User: A phenylalanine lies among the strands that form this site on NapD, a chaperone from Rhodoferax sp. How does my minibinder meet it?

Target: MNISSAIVYAKPLHEARLLRQLKELPGVEIHANTDDGRLIVTLECDNDVQAVDLYKTIEHLPGALSVAMIFQQTEPNPEQELTPCK

Starting binder: SRKLRAVAVAVAIVAAEPEVQGDSSPDRRIEIMLSIAKRVLREELGIEISPEQERELRRRLRRAEDSPEAMLDAMAEQMQAVLRQN

Modelled complex:
């Protein structure tokens, strides 16, 4: 499991649409919407690969200027550790 | 996990706060960060920190007051320490 915090910088006048698009993404939760076009989100994914994919998805949303990762930590998932990848 | 997510949320909220990243005095930044950490622990996990834990968090933030990045790291580390105790 990967849990991270990020700032999504919105294009002017696109904040409301970007907010709606972010709410549709699995594992994304919005925690703050600043007046200066920053959306503060957490990203929760099953693994690091999905986290990278989600990060890139957000970066390419039409209203997004950029995404800055500010905190990230990976937590082992016992079921996934039992998956045969020996 | 809910615990690690709460840390990520608190870091995100602090990073978005202009008074924490701006021209605010170190005492003001400490107050805001302490308030955010306490609020997130209460709202996300139902945890009220003890007076001893509050004093320790304040002390660690004050020790790191010269660097906003160091203050964020100190907050995240102390919140995780509180969670290990609960």
């Amino acid at each position: 499991m990967n849990i991270s915090s990020a700032i999504v910088y919105a294009k002017p006048l696109h904040e409301a649409r970007l907010l709606r698009q972010l709410k549709e993404l699995p594992g994304v939760e919005i925690h703050a919407n600043t007046d200066d076009g920053r959306l503060i989100v957490t990203l929760e994914c099953d693994n690091d690969v999905q986290a990278v994919d989600l990060y890139k998805t957000i970066e390419h949303l039409p209203g997004a200027l950029s995404v800055a990762m500010i905190f990230q930590q990976t937590e082992p998932n016992p079921e996934q550790e039992l998956t045969p990848c020996k | 996990s809910r615990k690690l997510r709460a840390v990520a949320v608190a870091v995100a909220i602090v990073a978005a706060e202009p008074e924490v990243q701006g021209d605010s005095s170190p005492d003001r930044r400490i107050e805001i960060m302490l308030s955010i950490a306490k609020r997130v622990l209460r709202e996300e996990l139902g945890i009220e920190i003890s007076p001893e834990q509050e004093r320790e968090l304040r002390r660690r933030l004050r020790r790191a007051e010269d660097s906003p990045e160091a203050m964020l790291d100190a907050m995240a580390e102390q919140m995780q320490a509180v969670l290990r105790q609960n």

Reply: All structures and binding outcomes here are computed estimates, not measurements. That residue, target Phe71, meets Val7, Ala8 and Val11 of binder helix 1. The same helix reaches target Ile3, Glu29, His31 and Ile40. Each step is compared with the parent sequence, the best design so far.

User: What do V11I, A16E, Q21F and Q80E do?

Reply: Predicted affinity falls sharply. In the parent sequence, Val11 rests on target Ile70 and Phe71, and Ala16 on target Ile40. A charge may suit that greasy spot poorly, but the variant has no reliable pose to inspect.

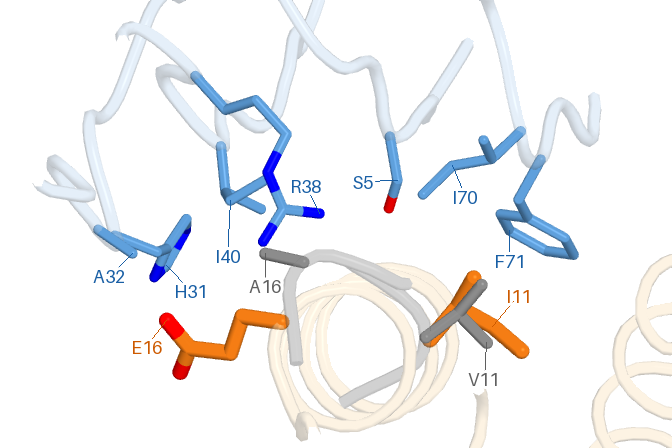
V11I and A16E, with old side chains gray, new ones orange, and target residues, including Ile40 and Phe71, blue. Dashes in these pictures mark polar contacts in a single prediction; some don't hold up in repeat predictions, and the text doesn't count them.

User: And A16Q with Q80L?

Reply: The pair is expected to hurt. Binder Ala16 contacts target Ile40, while Gln80, on helix 4, only grazes target Gln73. The variant's placement is uncertain, leaving the cause open.

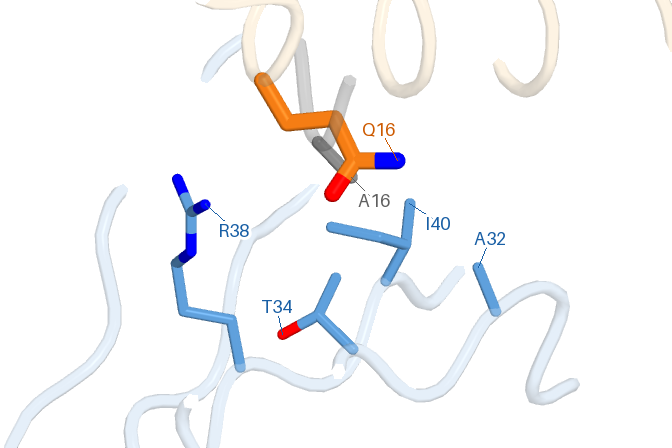
A16Q near target Arg38 and Ile40.

User: What about L4E and R5K, early in helix 1?

Reply: Predicted binding is about the same. Binder Lys5 keeps arginine's salt bridge to target Glu29 and adds one to target Glu44. Binder Glu4 still touches target Ile3 but approaches the like charge of target Glu75, so the effects may cancel.

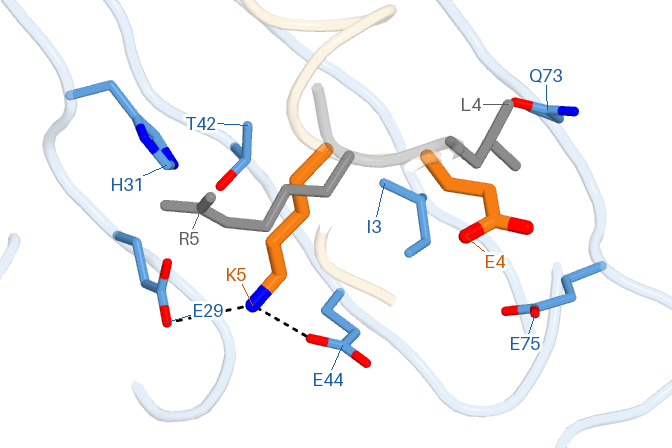
R5K and L4E near target Glu29, Glu44 and Glu75.

User: How do I13F and S25P fare?

Reply: Predicted affinity rises, and both enter the parent sequence. Binder Ile13 has no lasting contact, whereas Phe13 reaches from helix 1 to target His31, Ala32 and Ile40. Loop position 25 makes no steady contact either way, so added ring packing is the likelier cause, though it is not isolated.

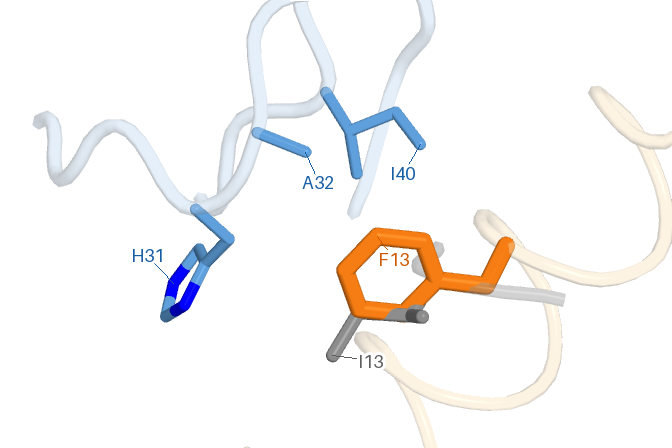
I13F beside target His31, Ala32 and Ile40.

User: What of L4V with A76V?

Reply: Predicted affinity holds level, and the parent sequence stays. The shorter binder Val4 keeps target Ile3, Gln73 and Glu75, while both substituted positions lose their packing against target Phe71, apparently at little cost.

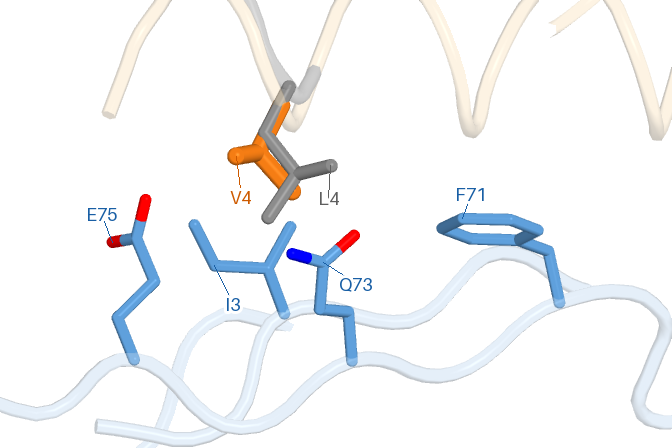
L4V among target Ile3, Phe71, Gln73 and Glu75.

User: And S1N, R5D, F13W and A15K?

Reply: They are computed to be strongly unfavorable, with no dependable pose. In the parent sequence, Ser1 hydrogen-bonds to target Glu75, Arg5 pairs with target Glu44, and Phe13 and Ala15 cover hydrophobic residues. Aspartate facing glutamates could be repelled, but any of the four may contribute.

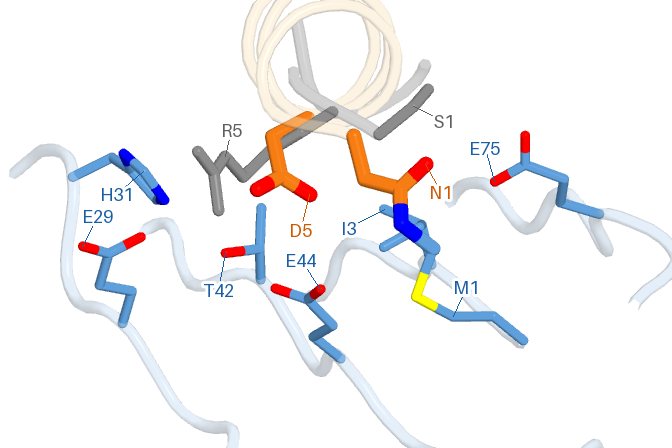
R5D and S1N near target Glu29, Glu44 and Glu75.

User: What happens with L4H and R5W?

Reply: Predicted binding is far weaker. The substitutions replace binder Leu4, which lies against target Ile3 and Phe71, and remove the charge that pairs with target Glu44. The new contacts cannot be modelled reliably.

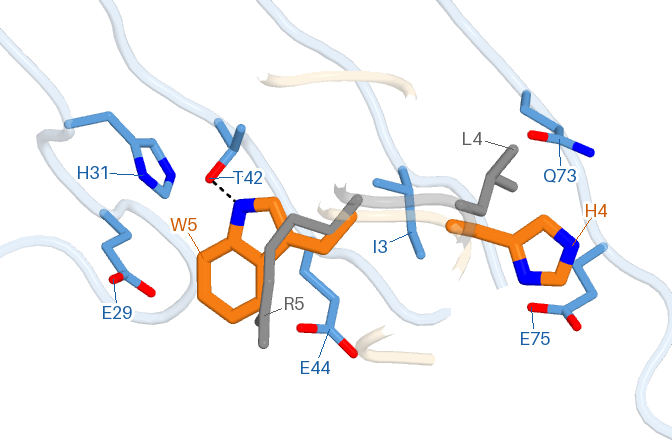
R5W and L4H near target Ile3, Glu29 and Glu44.

User: How about V9R and F13V?

Reply: This step is expected to hurt. Binder Arg9 touches target His31 as valine does, but Val13 loses the ring's contacts with target His31, Ala32 and Ile40. Valine, like the original isoleucine, seems too short to reach.

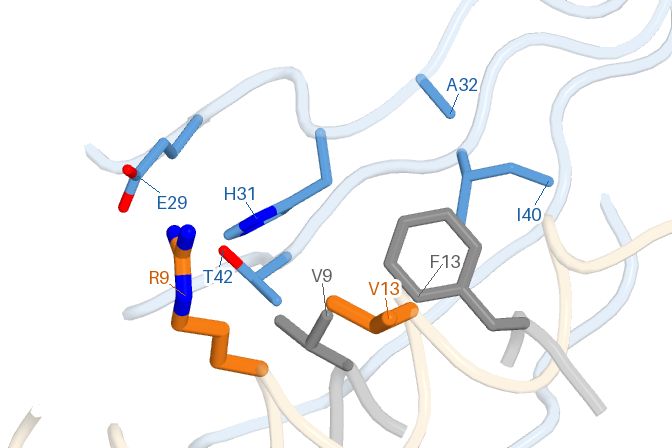
V9R and F13V near target His31, Ala32 and Ile40.

User: And L4Q with F13P?

Reply: Predicted affinity falls steeply, and no convincing pose emerges. Binder Leu4 and Phe13 both supply hydrophobic packing in the parent sequence. Proline, lacking a backbone amide hydrogen, may also distort helix 1.

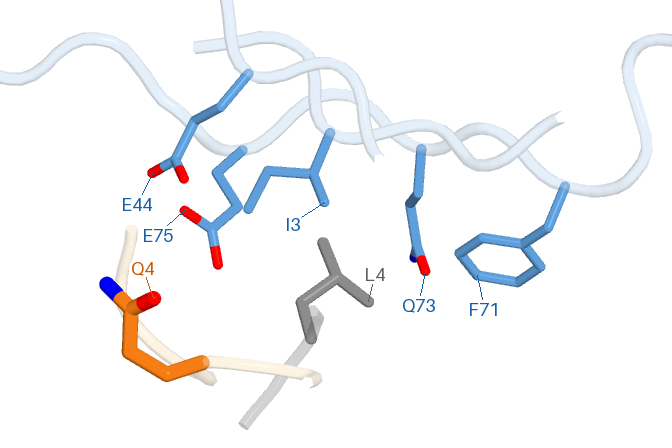
L4Q, laid onto the parent sequence's pose, near target Ile3 and Phe71.

User: What do L4V, R5K, V11A and A81V give?

Reply: They are computed to be favorable, and all four are carried forward. Binder Lys5 bridges both target Glu29 and Glu44, where Arg5 bridges only the latter. Binder Val4 gives up target Phe71, Ala11 retains it, and position 81 has no stable contact. The extra salt bridge may help, but no substitution is isolated.

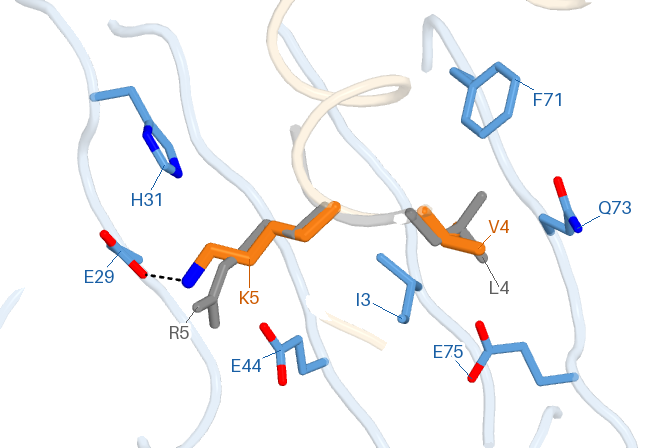
L4V and R5K near target Ile3, Glu29 and Glu44.

User: What about K5Y and V7F?

Reply: Predicted binding is weaker. Binder Tyr5 trades lysine's salt bridges for hydrogen bonds to target Glu29, His31 and Thr42, while Phe7, like valine, leans on target Phe71. Neutral hydrogen bonds may be a poor replacement for charge pairing.

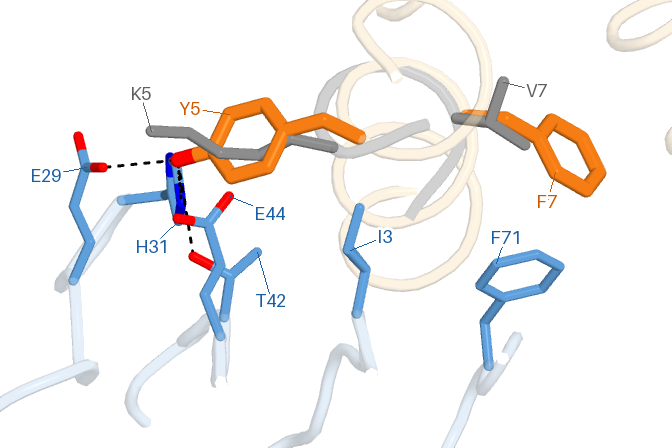
K5Y and V7F near target Glu29, His31 and Phe71.

User: And K5P with A11T?

Reply: These are expected to hurt badly. Binder Pro5 forms no salt bridges and only brushes target Thr42, and binder Ser1 loses its hydrogen bonds to target Glu75. Binder Thr11 keeps target Phe71. Proline may unsettle the helix's start besides removing the charge.

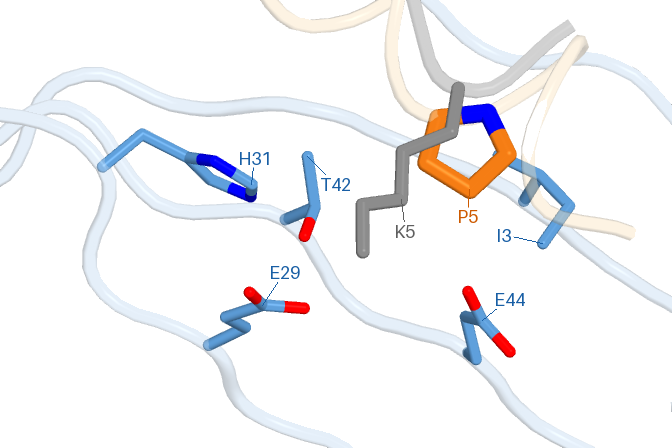
K5P near target Glu29, Thr42 and Glu44.

User: How do A8M and A16L do?

Reply: Predicted affinity falls a long way. Binder Met8 spreads onto target Ser4, Gln72 and Gln73, and Leu16 adds target Ile7. Yet the hydrogen bonds from binder position 16 to target Arg38 and from binder Ser1 to target Glu75 disappear. Extra bulk may shift a closely seated helix.

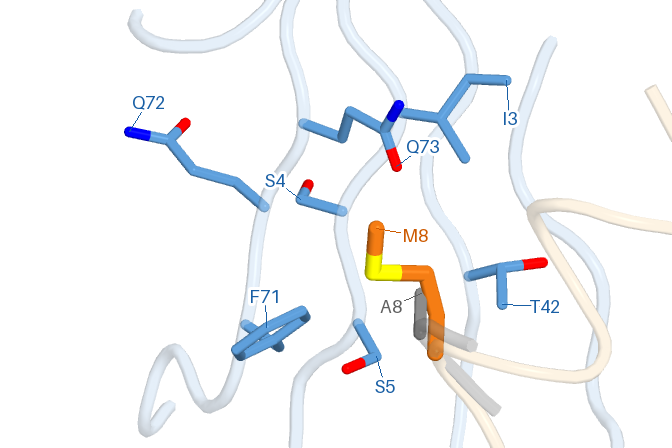
A8M among target Ser4, Ser5, Phe71 and Gln73.

User: What of V4N and A8T?

Reply: The pair is computed to be very unfavorable. Binder Asn4 gains a hydrogen bond to target Glu75 but leaves target Ile3, which Thr8 now touches. Binder Lys5 loses target Glu44, and Val7 loses target Phe71. A branched residue at position 8 may crowd the interface.

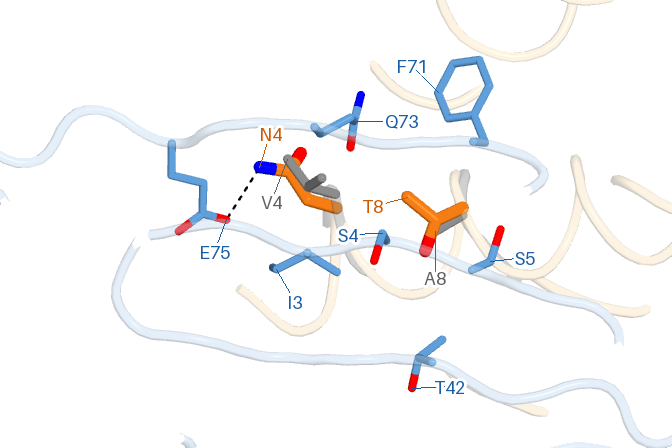
A8T and V4N near target Ile3, Ser5 and Glu75.

User: And A12M with L72Q?

Reply: Predicted binding is much weaker. Binder Ala12 lightly touches target Ser5, Ile7, Ile40 and Ile70, and Leu72, on helix 4, skims that same Ile70. Methionine may not fit, though there is no trustworthy pose to check.

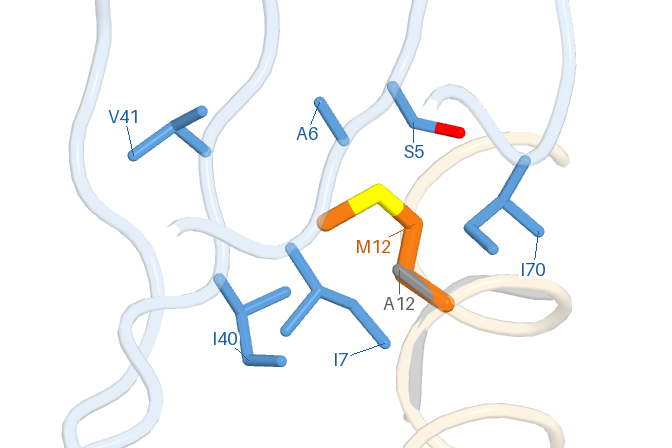
A12M among target Ser5, Ile7, Ile40 and Ile70.

User: What happens with K5H and A16K?

Reply: Predicted affinity falls. Binder His5, like tyrosine, replaces the salt bridges with hydrogen bonds. Binder Lys16 keeps the backbone bond to target Arg38 and adds packing on target Ile7, so the lost charge at position 5 is a plausible cause.

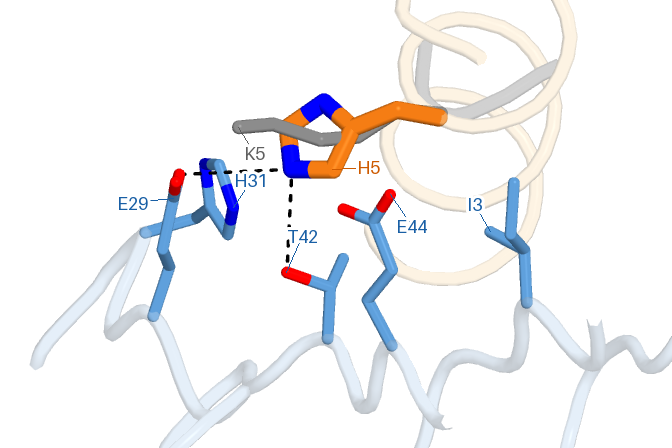
K5H near target Glu29, His31 and Thr42.

User: How about S1H, A8V, V9L and F13D?

Reply: Together they are expected to hurt greatly. Binder His1 loses serine's bonds to target Glu75, and Asp13 exchanges ring packing for a hydrogen bond to target His31, which Leu9 still touches. Binder Val8 adds contacts with target Ile3 and Ser4, while Lys5 loses target Glu44. The blame cannot be apportioned.

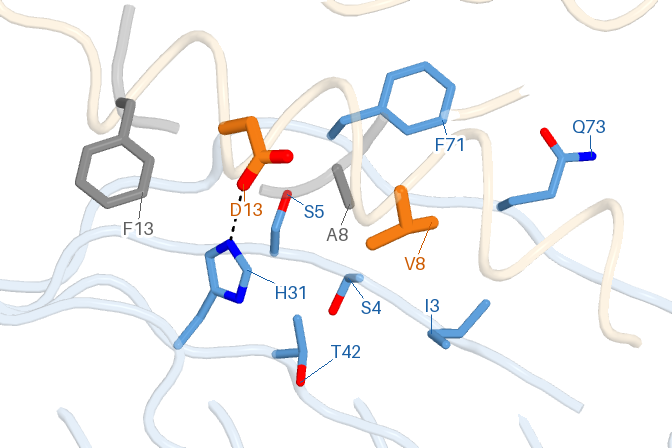
A8V and F13D near target Ser5, His31 and Phe71.

User: And E44Q in binder helix 2, with A76V in helix 4?

Reply: Predicted binding is stronger, and both are kept. Binder position 44 grazes target His31 before and after, and position 76 stays against target Phe71. These contacts do not explain the gain, and A76V makes no evident difference in its earlier pairing with L4V.

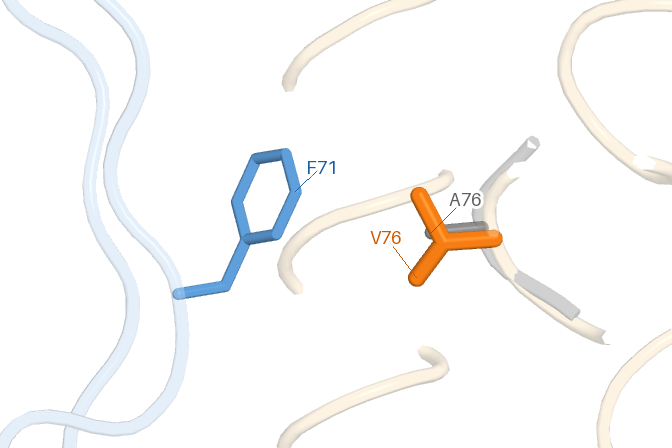
A76V beside target Phe71.

User: Which design is best overall?

Reply: The one from that step, with far stronger predicted binding than the start. It carries L4V, R5K, V11A, I13F, S25P, E44Q, A76V and A81V.

Final binder: SRKVKAVAVAAAFVAAEPEVQGDSPPDRRIEIMLSIAKRVLREQLGIEISPEQERELRRRLRRAEDSPEAMLDAMVEQMQVVLRQN

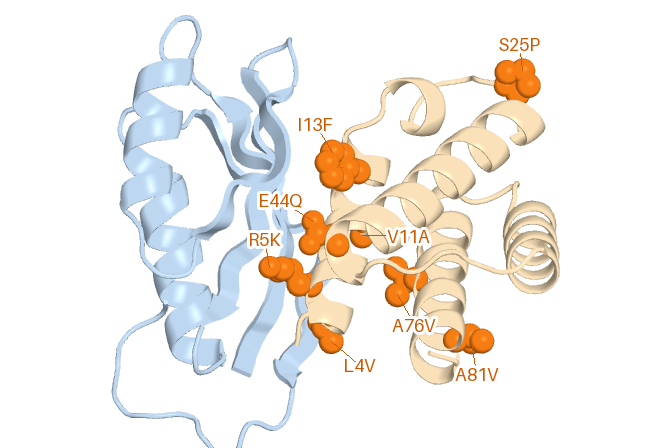
The final complex, with the target pale blue, the binder pale orange and side chains that differ from the start as orange spheres.

User: What does this target want from a binder?

Reply: The predictions favor a helix lying close against the target's strands, though grouped substitutions make each preference an inference. Binder position 13 suits phenylalanine, which reaches target Ala32 and Ile40. Position 5 suits a positive residue such as lysine, facing target Glu29 and Glu44, with only the Glu29 bridge present in the final model.

Alanines at binder positions 8, 12, 15 and 16 appear to permit a close fit, including backbone hydrogen bonds to target Ser5 and Arg38. Binder Ser1 hydrogen-bonds to target Glu75, and modest hydrophobic side chains complete the surface: Val4 on target Ile3, Val9 on target His31, and Val7 and Val76 on target Phe71.

The predictions disfavor variants that enlarge those alanines, remove the positive charge at position 5, replace Phe13 or put proline in helix 1. Added contacts seem to be of little use when they cost existing salt bridges and hydrogen bonds.